Heavy- and light-chain substitutions against the C-terminal tail of ThiS

A single phenylalanine stands out on this target, a large aromatic side chain followed only by a valine and three glycines before the protein ends. The target is the bacterial thiamine biosynthesis protein ThiS, a small sulfur carrier whose C-terminal glycine is the business end of the molecule. In this document, structures and binding effects alike are computed inferences, not laboratory observations.

Target, ThiS: MIIVVNGKEVETSETGISIMGFINSKGLCPEQVVVEHNGQVVECEQWEQIKLQDNDHLEVLRFVGGG

Starting antibody, heavy and light variable domains: VH: QVQLVQSGAEVKKPGSSVKVSCKASGGSGGIYQIGWVRQAPGQGLEWVGSVLPVLGKPNYARKFQGRVTITADKSSNIAYMELTSLRFEDTAVYYCARGPLVPENESEFDASSYEVVWGQGTTVTVSS VL: QSALTQPPSASGSPGQSVTISCTGTYNEDGRLEDVSWYQQHAGKVPKLMIFEFNKRPSGVPDRFSGSKSGNTASLTVSGLQAEDEADYYCSSYDGKDGEWVFGGGTKLTVL

Backbone model:
């Protein structure tokens, strides 16, 4: 499966991985990142339910400082 | 180019509340955070908390937990910080600041394009 | 109390280099998280000089640089100029308490 993450093609051998599964596979803390899935910001509570599909677009963003 | 304009100075009595506003103008798209920092006279900077306006999710310093509420109104581009049960030591200049979030994969991010914008500050004086 | 320790003052002559340290006590692995440096002239709003240890944002000259080693981050100001006289604050994320923390500040004097 090929998805686009932050504008870059990423190949994954896993099919049906959730957004939460992807974030965890990168070693990221869910509370320190914001995810935009196909143009929509999605809350962390929804990440386990959203399964990634071929050609999905993710923007994974982190906070910088306290503001 | 973004500008942050804060509400005017406030003089408050102990035990009362203050609500400081921070309005962004000239804003562009993108995902950003509004942070709140205060500075008591002659003292250093102190982080109060922040909010992610796109989700309305705040984060507060433990010191202020239970006394501070930070909100954002996406439709008006105004963020608010309300501090309750005011004490003399809450006398400070309160700043808002706006910074965009950055891509987790840093190889594509140009740091020289990153910019944090500050409001002018709001002086809150707590006196009897 | 602040989890980040800075020297209260630093000084240097024009043209010299000065390094300001920022040492954390909240990271059990001896590692700081996401250190930023802020400059504040007297009576002015703060300005971000460095983020994520060593990255310079828009409008910051390259004579300002940041580094880290273990649980200490450093801001180096080279080619010191009179206008560099200001207070400097580091900040870091405290993962234990889930909050951002500022150091106590360093007053940089240009002699």
């Amino acid at each position: 499966m090929i998805i686009v993450v932050n504008g870059k093609e990423v190949e994954t051998s896993e099919t049906g991985i959730s957004i939460m599964g992807f974030i965890n596979s990168k070693g990221l803390c869910p509370e320190q990142v914001v995810v935009e899935h196909n143009g929509q910001v999605v809350e962390c509570e929804q990440w386990e339910q959203i399964k990634l599909q071929d050609n999905d677009h993710l923007e994974v963003l982190r906070f910088v400082g306290g503001g | 180019q973004v500008q942050l304009v804060q509400s005017g100075a406030e003089v408050k009595k102990p035990g009362s509340s203050v609500k400081v506003s921070c309005k962004a103008s000239g804003g562009s798209g993108g995902i950003y955070q509004i942070g709140w920092v205060r500075q008591a006279p002659g003292q250093g900077l102190e982080w109060v908390g922040s909010v992610l306006p796109v989700l309305g999710k705040p984060n507060y310093a433990r010191k202020f937990q239970g006394r501070v509420t930070i909100t954002a109104d996406k439709s008006s581009n105004i963020a608010y910080m309300e501090l309750t049960s005011l004490r003399f030591e809450d006398t400070a200049v309160y700043y808002c600041a706006r910074g965009p979030l950055v891509p987790e994969n840093e190889s594509e991010f140009d740091a020289s394009s990153y910019e944090v914008v500050w409001g002018q500050g709001t002086t809150v004086t707590v006196s009897s | 109390q602040s989890a980040l320790t800075q020297p209260p003052s630093a000084s240097g002559s024009p043209g010299q280099s000065v390094t300001i340290s920022c040492t954390g006590t909240y990271n059990e692995d001896g590692r700081l998280e996401d250190v930023s440096w802020y400059q504040q002239h007297a009576g002015k709003v703060p300005k971000l000089m460095i983020f994520e240890f060593n990255k310079r944002p828009s409008g910051v000259p390259d004579r300002f640089s940041g580094s880290k080693s273990g649980n200490t981050a450093s801001l180096t100001v080279s080619g010191l100029q009179a206008e560099d006289e200001a207070d400097y604050y580091c900040s870091s994320y405290d993962g234990k308490d889930g909050e951002w923390v500022f150091g106590g500040g360093t007053k940089l004097t240009v002699l």

Antibody residues are counted sequentially along each chain. The phenylalanine is target Phe63, and the tail after it runs from Val64 to Gly67. Glycines have no side chains, so a binder can reach them mainly through their backbone and by close contact. Beside the tail lie a greasy patch (Val34, Val41, Leu61) and charged residues, notably Arg62 and Glu43. In the starting model the heavy chain covers most of this surface with its third CDR loop, CDR-H3, while the light chain touches the tail and Gln32.

Trial 1 combines heavy L55A with light Y93F. The pair is predicted to be harmful, and the starting antibody remains the best design so far. Heavy Leu55, in CDR-H2, rests against target Val41 and Glu43; alanine makes only faint contact with either. Light Phe93, in CDR-L3, still covers Gln32 as tyrosine did. The lost greasy surface at position 55 may explain the result, though the two substitutions are not separated.

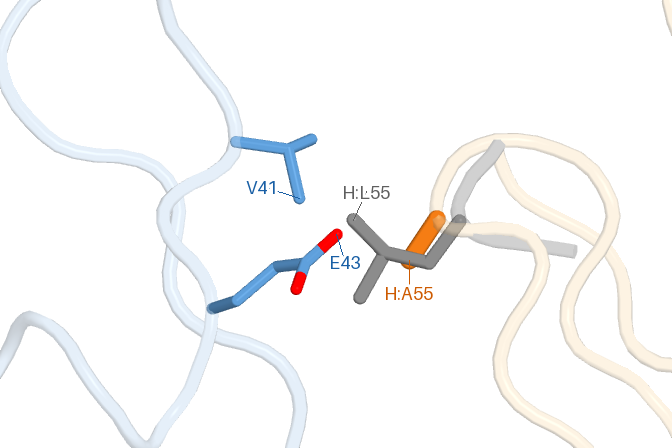
Heavy L55A beside target Val41 and Glu43, with the old side chain in gray, the new one in orange and the target's residues in blue. The close-ups each come from a single predicted structure, whose polar contacts are dashed; the text goes by what most predictions agree on, which may be fewer bonds.

Trial 2 places P100D and S113T together in CDR-H3 of the heavy chain. The modelled interaction gets stronger, and both substitutions are carried forward. The contacts do not say why: residue 100 grazes target Val64 before and after, and residue 113 has no lasting contact in either model. Elsewhere, heavy Gln33 gains contact with Gly67, while heavy Glu106 loses its salt bridge with Arg62.

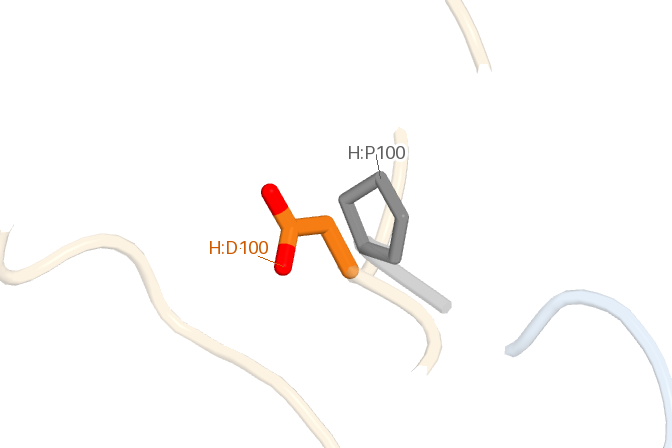
Heavy P100D, with no target residue close enough to be drawn.

Trial 3 tests L55K and E104D, both in the heavy chain. Predicted affinity is much lower, so the best design so far stands. Lys55 still lies against target Val41 and Glu43. Asp104, in CDR-H3, keeps its backbone pairing with Val60 and its contact with Leu28, and gains a salt bridge with Arg62, but Gln33 loses Gly67. A charged lysine probably suits the greasy side of Val41 less well than leucine, although E104D may share the blame.

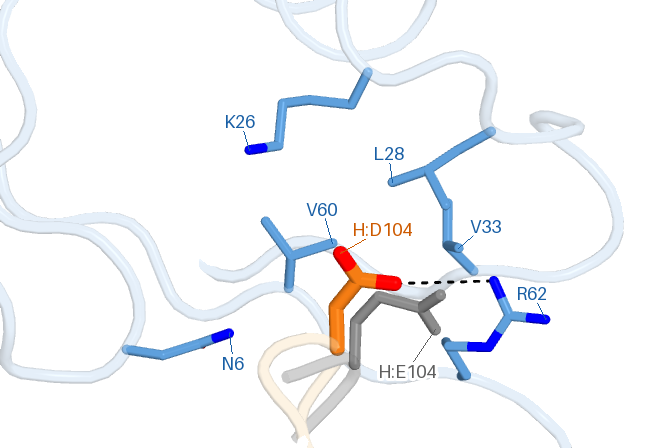
Heavy E104D near target Asn6, Lys26, Leu28, Val33, Val60 and Arg62.

Trial 4 joins heavy G99N, in CDR-H3, to light K55Y, in CDR-L2. The pair is predicted to be tolerated, with affinity about level, and it is not kept. Asn99 hydrogen-bonds to the backbone of target Val64 and Gly67, where glycine had only grazed the tail. Light Tyr55 removes a positive charge that sat near Arg62. Against these gains, heavy Gln33, heavy Trp47 and light Phe51 lose contacts along the tail, which may cancel them.

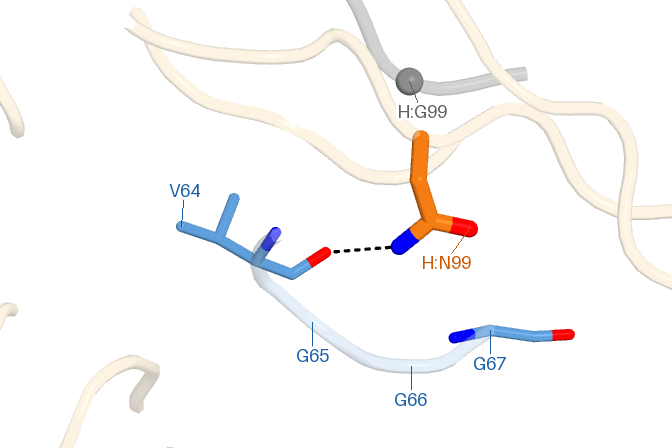
Heavy G99N beside target Val64, Gly65, Gly66 and Gly67.

Trial 5 changes two CDR-H1 residues of the heavy chain, Q33Y and G35R. Predicted affinity barely moves, and the best design so far is unchanged. Tyr33 keeps its contact with target Phe63 and Gly67, and its hydrogen bond shifts from the backbone of Gly65 to that of Val64. Arg35 bonds to the backbone of Gly65 and Gly66, but neighbouring Trp47 gives up its own bond and contact at Gly66. One polar contact seems to have replaced another.

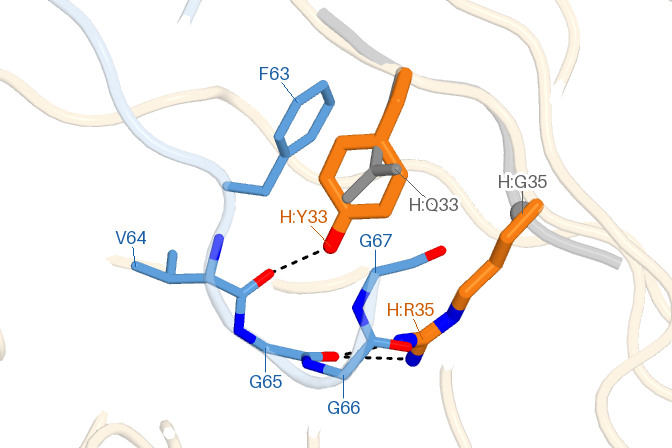
Heavy Q33Y and G35R beside target Phe63, Val64, Gly65, Gly66 and Gly67.

Trial 6 makes Q33S and E104D in the heavy chain. This combination is predicted to destabilize the complex, and it is dropped. Ser33 still meets target Phe63 and hydrogen-bonds to the backbone of Gly67, but no longer lies against that glycine. Asp104 holds its contacts and pairing with Val60 while adding a salt bridge with Arg62. Serine's smaller size may leave the tail less well covered; the part played by aspartate is unresolved.

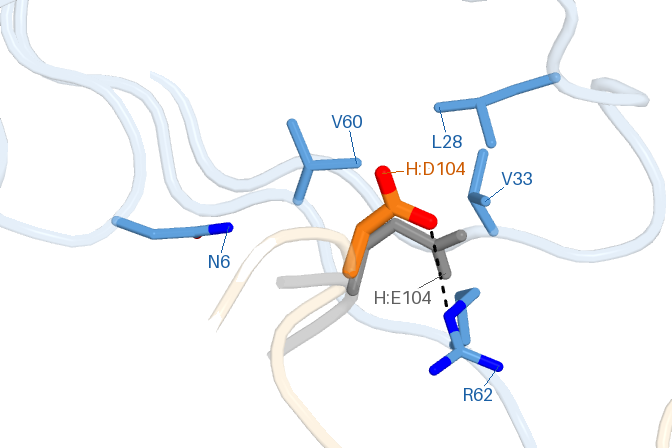
Heavy E104D near target Asn6, Leu28, Val33, Val60 and Arg62.

Trial 7 sets heavy I31E, in CDR-H1, alongside light Y93S. The modelled interaction gets weaker, and neither substitution is retained. Glu31 still touches target Leu61, but it brings a negative charge close to Glu36. Light Ser93 loses the contact that tyrosine made with Gln32. Heavy Glu106 recovers its salt bridge with Arg62, evidently without making up the difference. Repulsion between like charges is a plausible contributor.

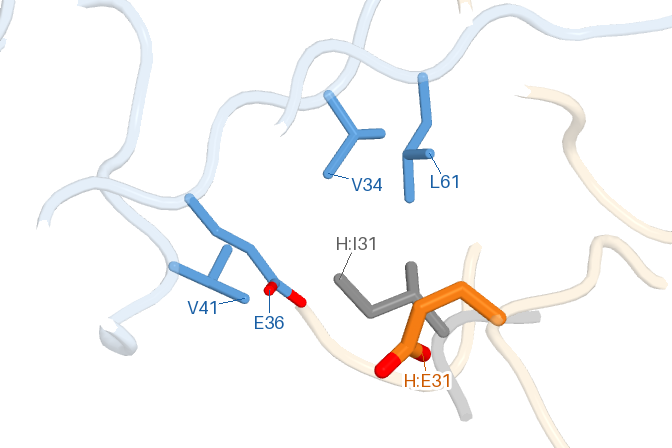
Heavy I31E near target Val34, Glu36, Val41 and Leu61.

Trial 8 pairs heavy S107H, in CDR-H3, with light F51M, a framework position. The pair is predicted to be harmless, leaving affinity about the same, and the best design so far stays in place. His107 grazes target Lys8 just as serine did. Met51 still covers Val64, and light Asp34 gains a hydrogen bond to the backbone of Gly65. Methionine, like phenylalanine, is large and greasy, which fits the lack of change.

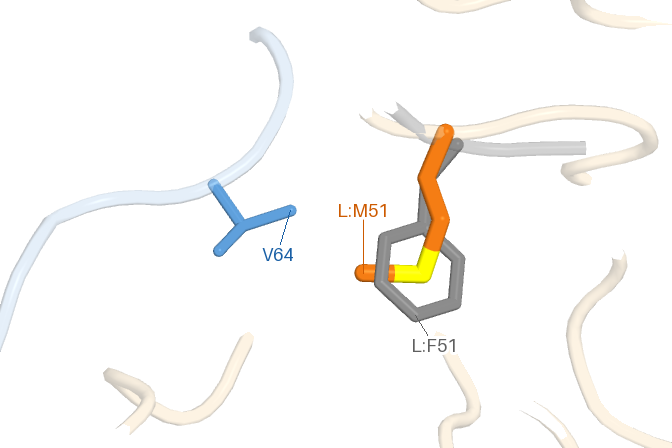
Light F51M beside target Val64.

Trial 9 brings in heavy Q33F and heavy E106H. Predicted affinity is lower, and the design is set aside. Phe33 keeps its contact with target Phe63 and Gly67 but cannot replace the hydrogen bond that glutamine's side chain made to the backbone of Gly65. His106 loses even the slight touch that glutamate had on Arg62. The missing polar contact at the tail is one likely cause, not separable from the change at 106.

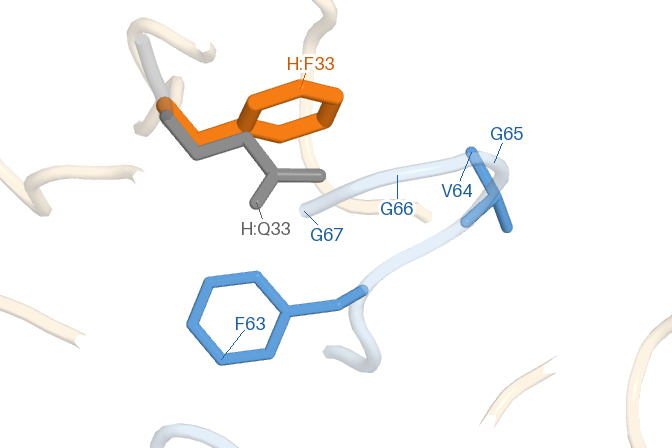
Heavy Q33F beside target Phe63, Val64, Gly65, Gly66 and Gly67.

Trial 10 couples heavy L101S, in CDR-H3, with light Y93F. The pair is predicted to be severely damaging and goes no further. Leu101 spans target Val34, Leu61, Arg62 and Phe63; serine reaches only Leu61 and Phe63. Light Phe93 widens its contacts to Cys29 and Glu31, and heavy Ile31 shifts onto Val34 and Phe63. Small, polar serine probably cannot fill the greasy space that leucine occupied.

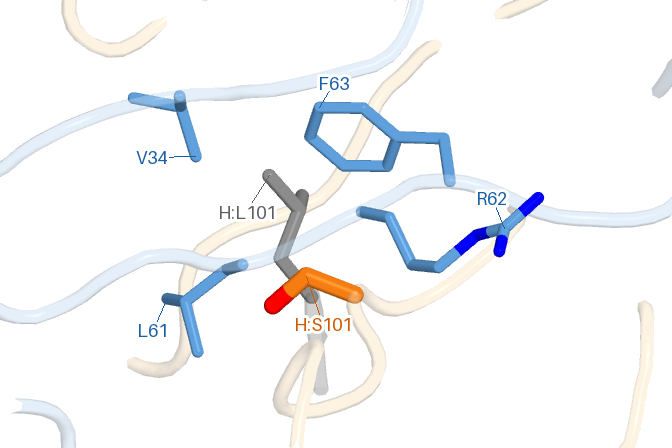
Heavy L101S beside target Val34, Leu61, Arg62 and Phe63.

Trial 11 alters CDR-H3 twice, with A97T and D100T. These substitutions are predicted to be harmful together, so Ala97 and Asp100 remain. Thr97 gains contact with target Gly67 and a hydrogen bond to its backbone, yet Gln33 loses its own contact there. Thr100 drops a marginal touch on Val64. The recorded contacts do not clearly account for the decline.

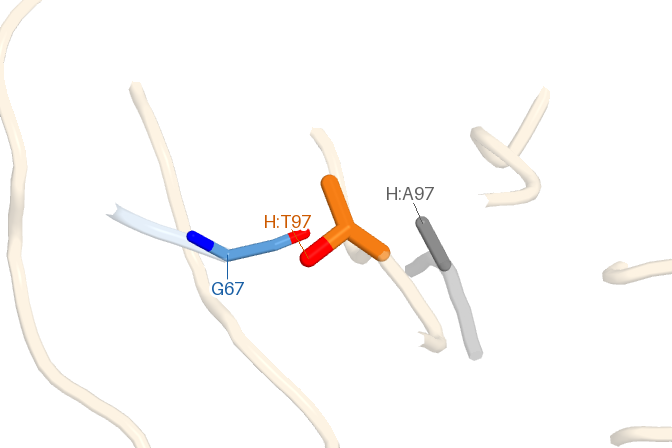
Heavy A97T beside target Gly67.

Trial 12 tries heavy Q33I with light Y93F. The modelled interaction gets weaker, and the best design so far is kept. Ile33 still meets target Phe63 but loses Gly67 and the hydrogen bond to the backbone of Gly65. Heavy Leu52 also leaves Phe63, and light Phe93 now only grazes Gln32. As isoleucine cannot form side-chain hydrogen bonds, the loss at the tail may matter here.

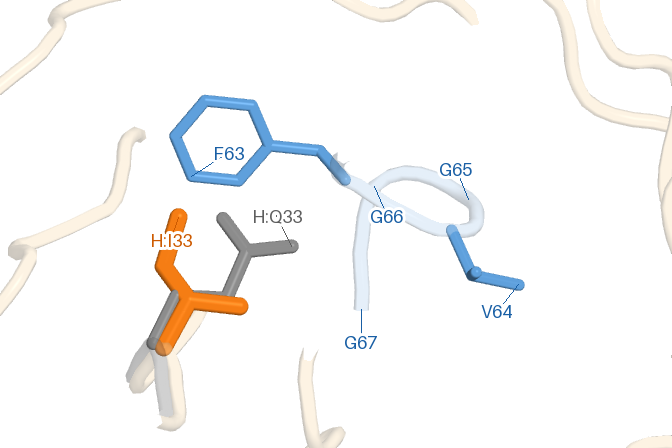
Heavy Q33I beside target Phe63, Val64, Gly65, Gly66 and Gly67.

Trial 13 introduces heavy V102F, in CDR-H3, and light E33Y, in CDR-L1. Together they are predicted to destabilize the complex strongly, and both are abandoned. Phe102 preserves the backbone pairing with target Arg62 and the contact with Val64, but its side chain no longer covers Arg62. Light Tyr33 gains Cys29 and Gln32, and heavy Lys57 gains a salt bridge with Glu45. Phenylalanine may be too bulky here, though the several new contacts leave the size of the loss unexplained.

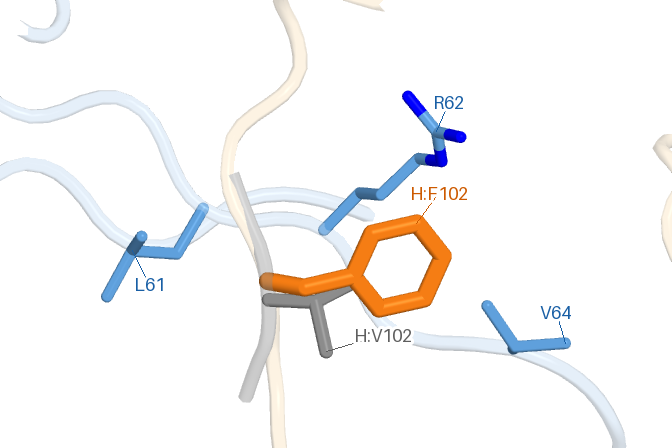
Heavy V102F beside target Leu61, Arg62 and Val64.

Trial 14 replaces two more CDR-H3 residues, G99H and E106L. The pair is predicted to be advantageous, and it becomes part of the best design so far. His99 lies against target Gly65 and Gly67 and hydrogen-bonds to the backbone of Gly65, where glycine had offered little. Leu106 settles against Arg62. Light Ser36, Tyr38 and Trp100 also gain tail contacts, while heavy Trp47 loses Gly66 and Leu52 loses Phe63. A side chain able to both bond and cover the glycines is a likely benefit, but Leu106 may contribute too.

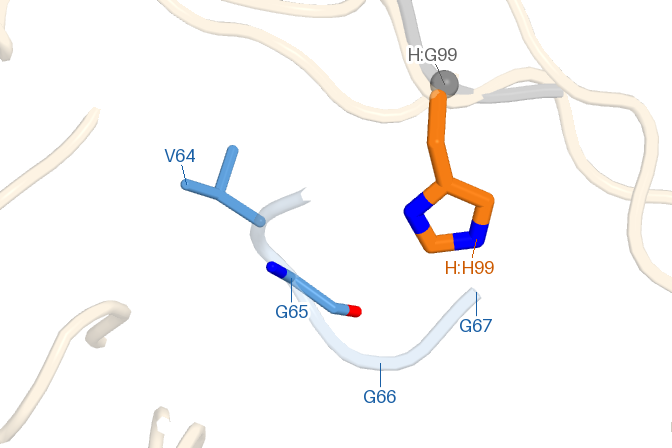
Heavy G99H beside target Val64, Gly65, Gly66 and Gly67.

Trial 15 applies I34V and L106R to the heavy chain. Predicted affinity is lower, and Leu106 stays. Position 34, in CDR-H1, has no lasting target contact with either residue. Arg106 only skims target Arg62, which leucine had covered. Two positive charges would tend to repel each other, a reasonable explanation for the lost contact.

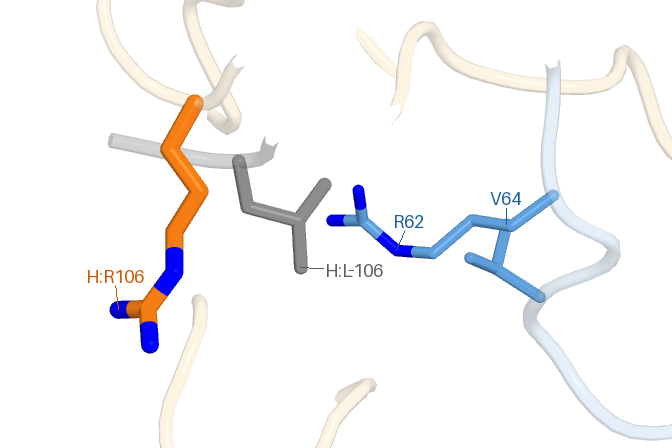
Heavy L106R near target Arg62 and Val64.

Trial 16 matches heavy L101K with light S36T, in CDR-L1. The result is predicted to be damaging, and the best design so far holds. Lys101 keeps target Leu61 and Phe63 but loses Val34 and Arg62. Light Thr36 stays on Gly65 and adds a hydrogen bond to its backbone, while heavy His99 loses its bond there. Lysine's positive charge is a poor match for both greasy Val34 and positively charged Arg62.

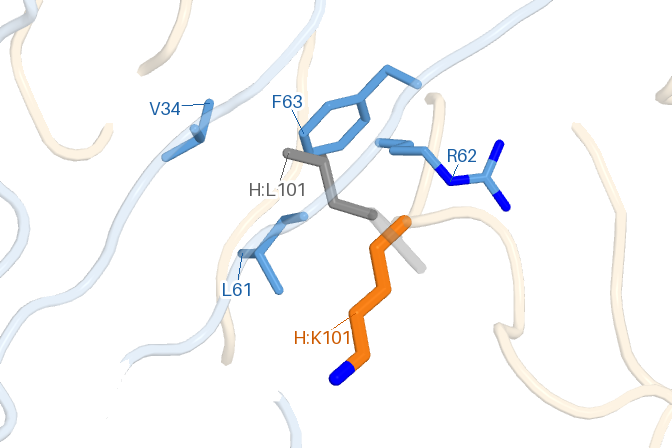
Heavy L101K beside target Val34, Leu61, Arg62 and Phe63.

Trial 17 substitutes H99Q and P103N in CDR-H3. The modelled interaction becomes far weaker, and neither change is adopted. Gln99 moves its hydrogen bond from the backbone of target Gly65 to that of Gly66, still touching Gly66 and Gly67. Asn103 makes firmer contact with Asn6 and Leu61. However, Leu106 loses Arg62, and light Ser36 and Tyr38 lose Gly65. These losses fit the direction of the result, but do not show which substitution causes them.

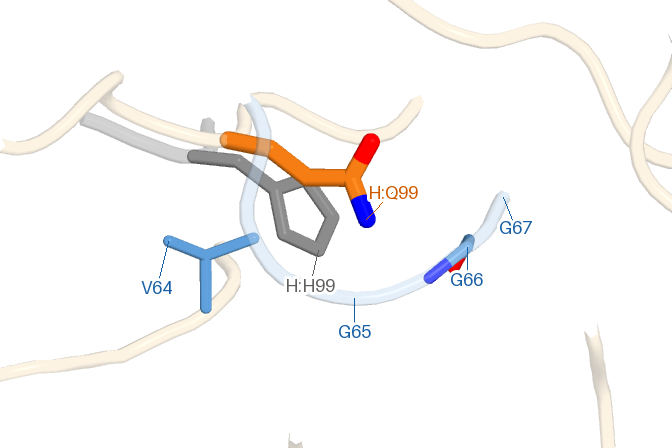
Heavy H99Q beside target Val64, Gly65, Gly66 and Gly67.

Trial 18 unites heavy L55P with light D34N, in CDR-L1. The pair is predicted to be harmful and is not carried forward. Pro55 keeps target Glu43 but loses Val41. Light Asn34 exchanges its contact with Val64 and its bond to the backbone of Gly65 for a bond to the backbone of Phe63. Heavy His99 and light Ser36 and Tyr38 also lose Gly65, so weaker coverage of the tail is a plausible cause.

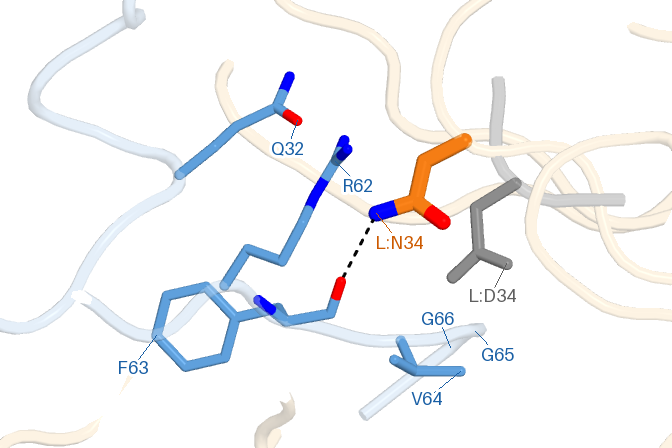
Light D34N near target Gln32, Arg62, Phe63, Val64, Gly65 and Gly66.

With all the trials told, the overall best is the design from trial 14. It differs from the starting antibody by G99H, P100D, E106L and S113T, all in the heavy chain, and its predicted affinity is far higher than the start's. The modelled interface itself carries only moderate confidence.

Final design, heavy and light variable domains: VH: QVQLVQSGAEVKKPGSSVKVSCKASGGSGGIYQIGWVRQAPGQGLEWVGSVLPVLGKPNYARKFQGRVTITADKSSNIAYMELTSLRFEDTAVYYCARHDLVPENLSEFDASTYEVVWGQGTTVTVSS VL: QSALTQPPSASGSPGQSVTISCTGTYNEDGRLEDVSWYQQHAGKVPKLMIFEFNKRPSGVPDRFSGSKSGNTASLTVSGLQAEDEADYYCSSYDGKDGEWVFGGGTKLTVL

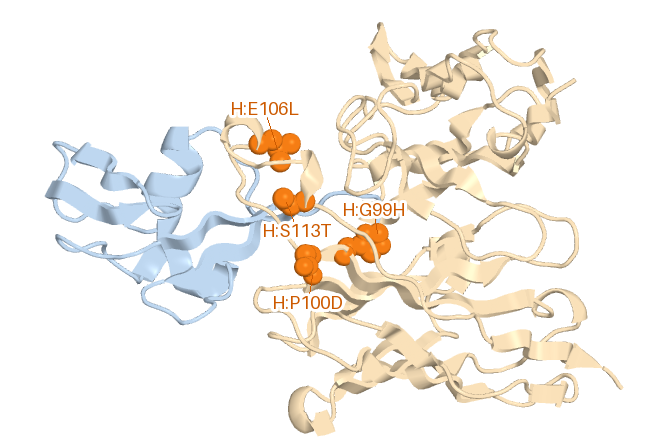
The whole final complex, with the target in pale blue, the binder in pale orange and the side chains that differ from the start as orange spheres.

What this target wants, on these predictions, is a greasy heavy-chain surface beside a tail held through its backbone. Heavy position 101 favors leucine, which reaches Val34, Leu61, Arg62 and Phe63; serine and lysine both shorten that reach and both appear in losing pairs. Position 55 also favors leucine against Val41 and Glu43, since alanine, lysine and proline all fare worse in combination. Valine at 102 and glutamate at 104 accompany backbone pairing with Arg62 and Val60. Phenylalanine at 102 and aspartate at 104 appear only in losing pairs, although that pairing survives both.

For the glycine tail, the predictions favor side chains that combine size with hydrogen bonding. At heavy position 33, glutamine serves well and tyrosine looks neutral, while serine, phenylalanine and isoleucine all sit in weaker designs. At 99, histidine is the most promising, asparagine looks neutral beside its partner, and glutamine falls in a much weaker pair. On the light chain, a large greasy residue at 51 covers Val64, and Asp34 is worth keeping for its link to Gly65.

Near Arg62, leucine at heavy position 106 is favored over arginine, and histidine there also belongs to a losing pair. Avoid adding positive charge beside Arg62 or negative charge beside Glu36. The gain seen with aspartate at 100 and threonine at 113 has no explanation in the contacts. Because every trial changes two residues at once, each of these preferences is a lead to test singly, not a settled rule.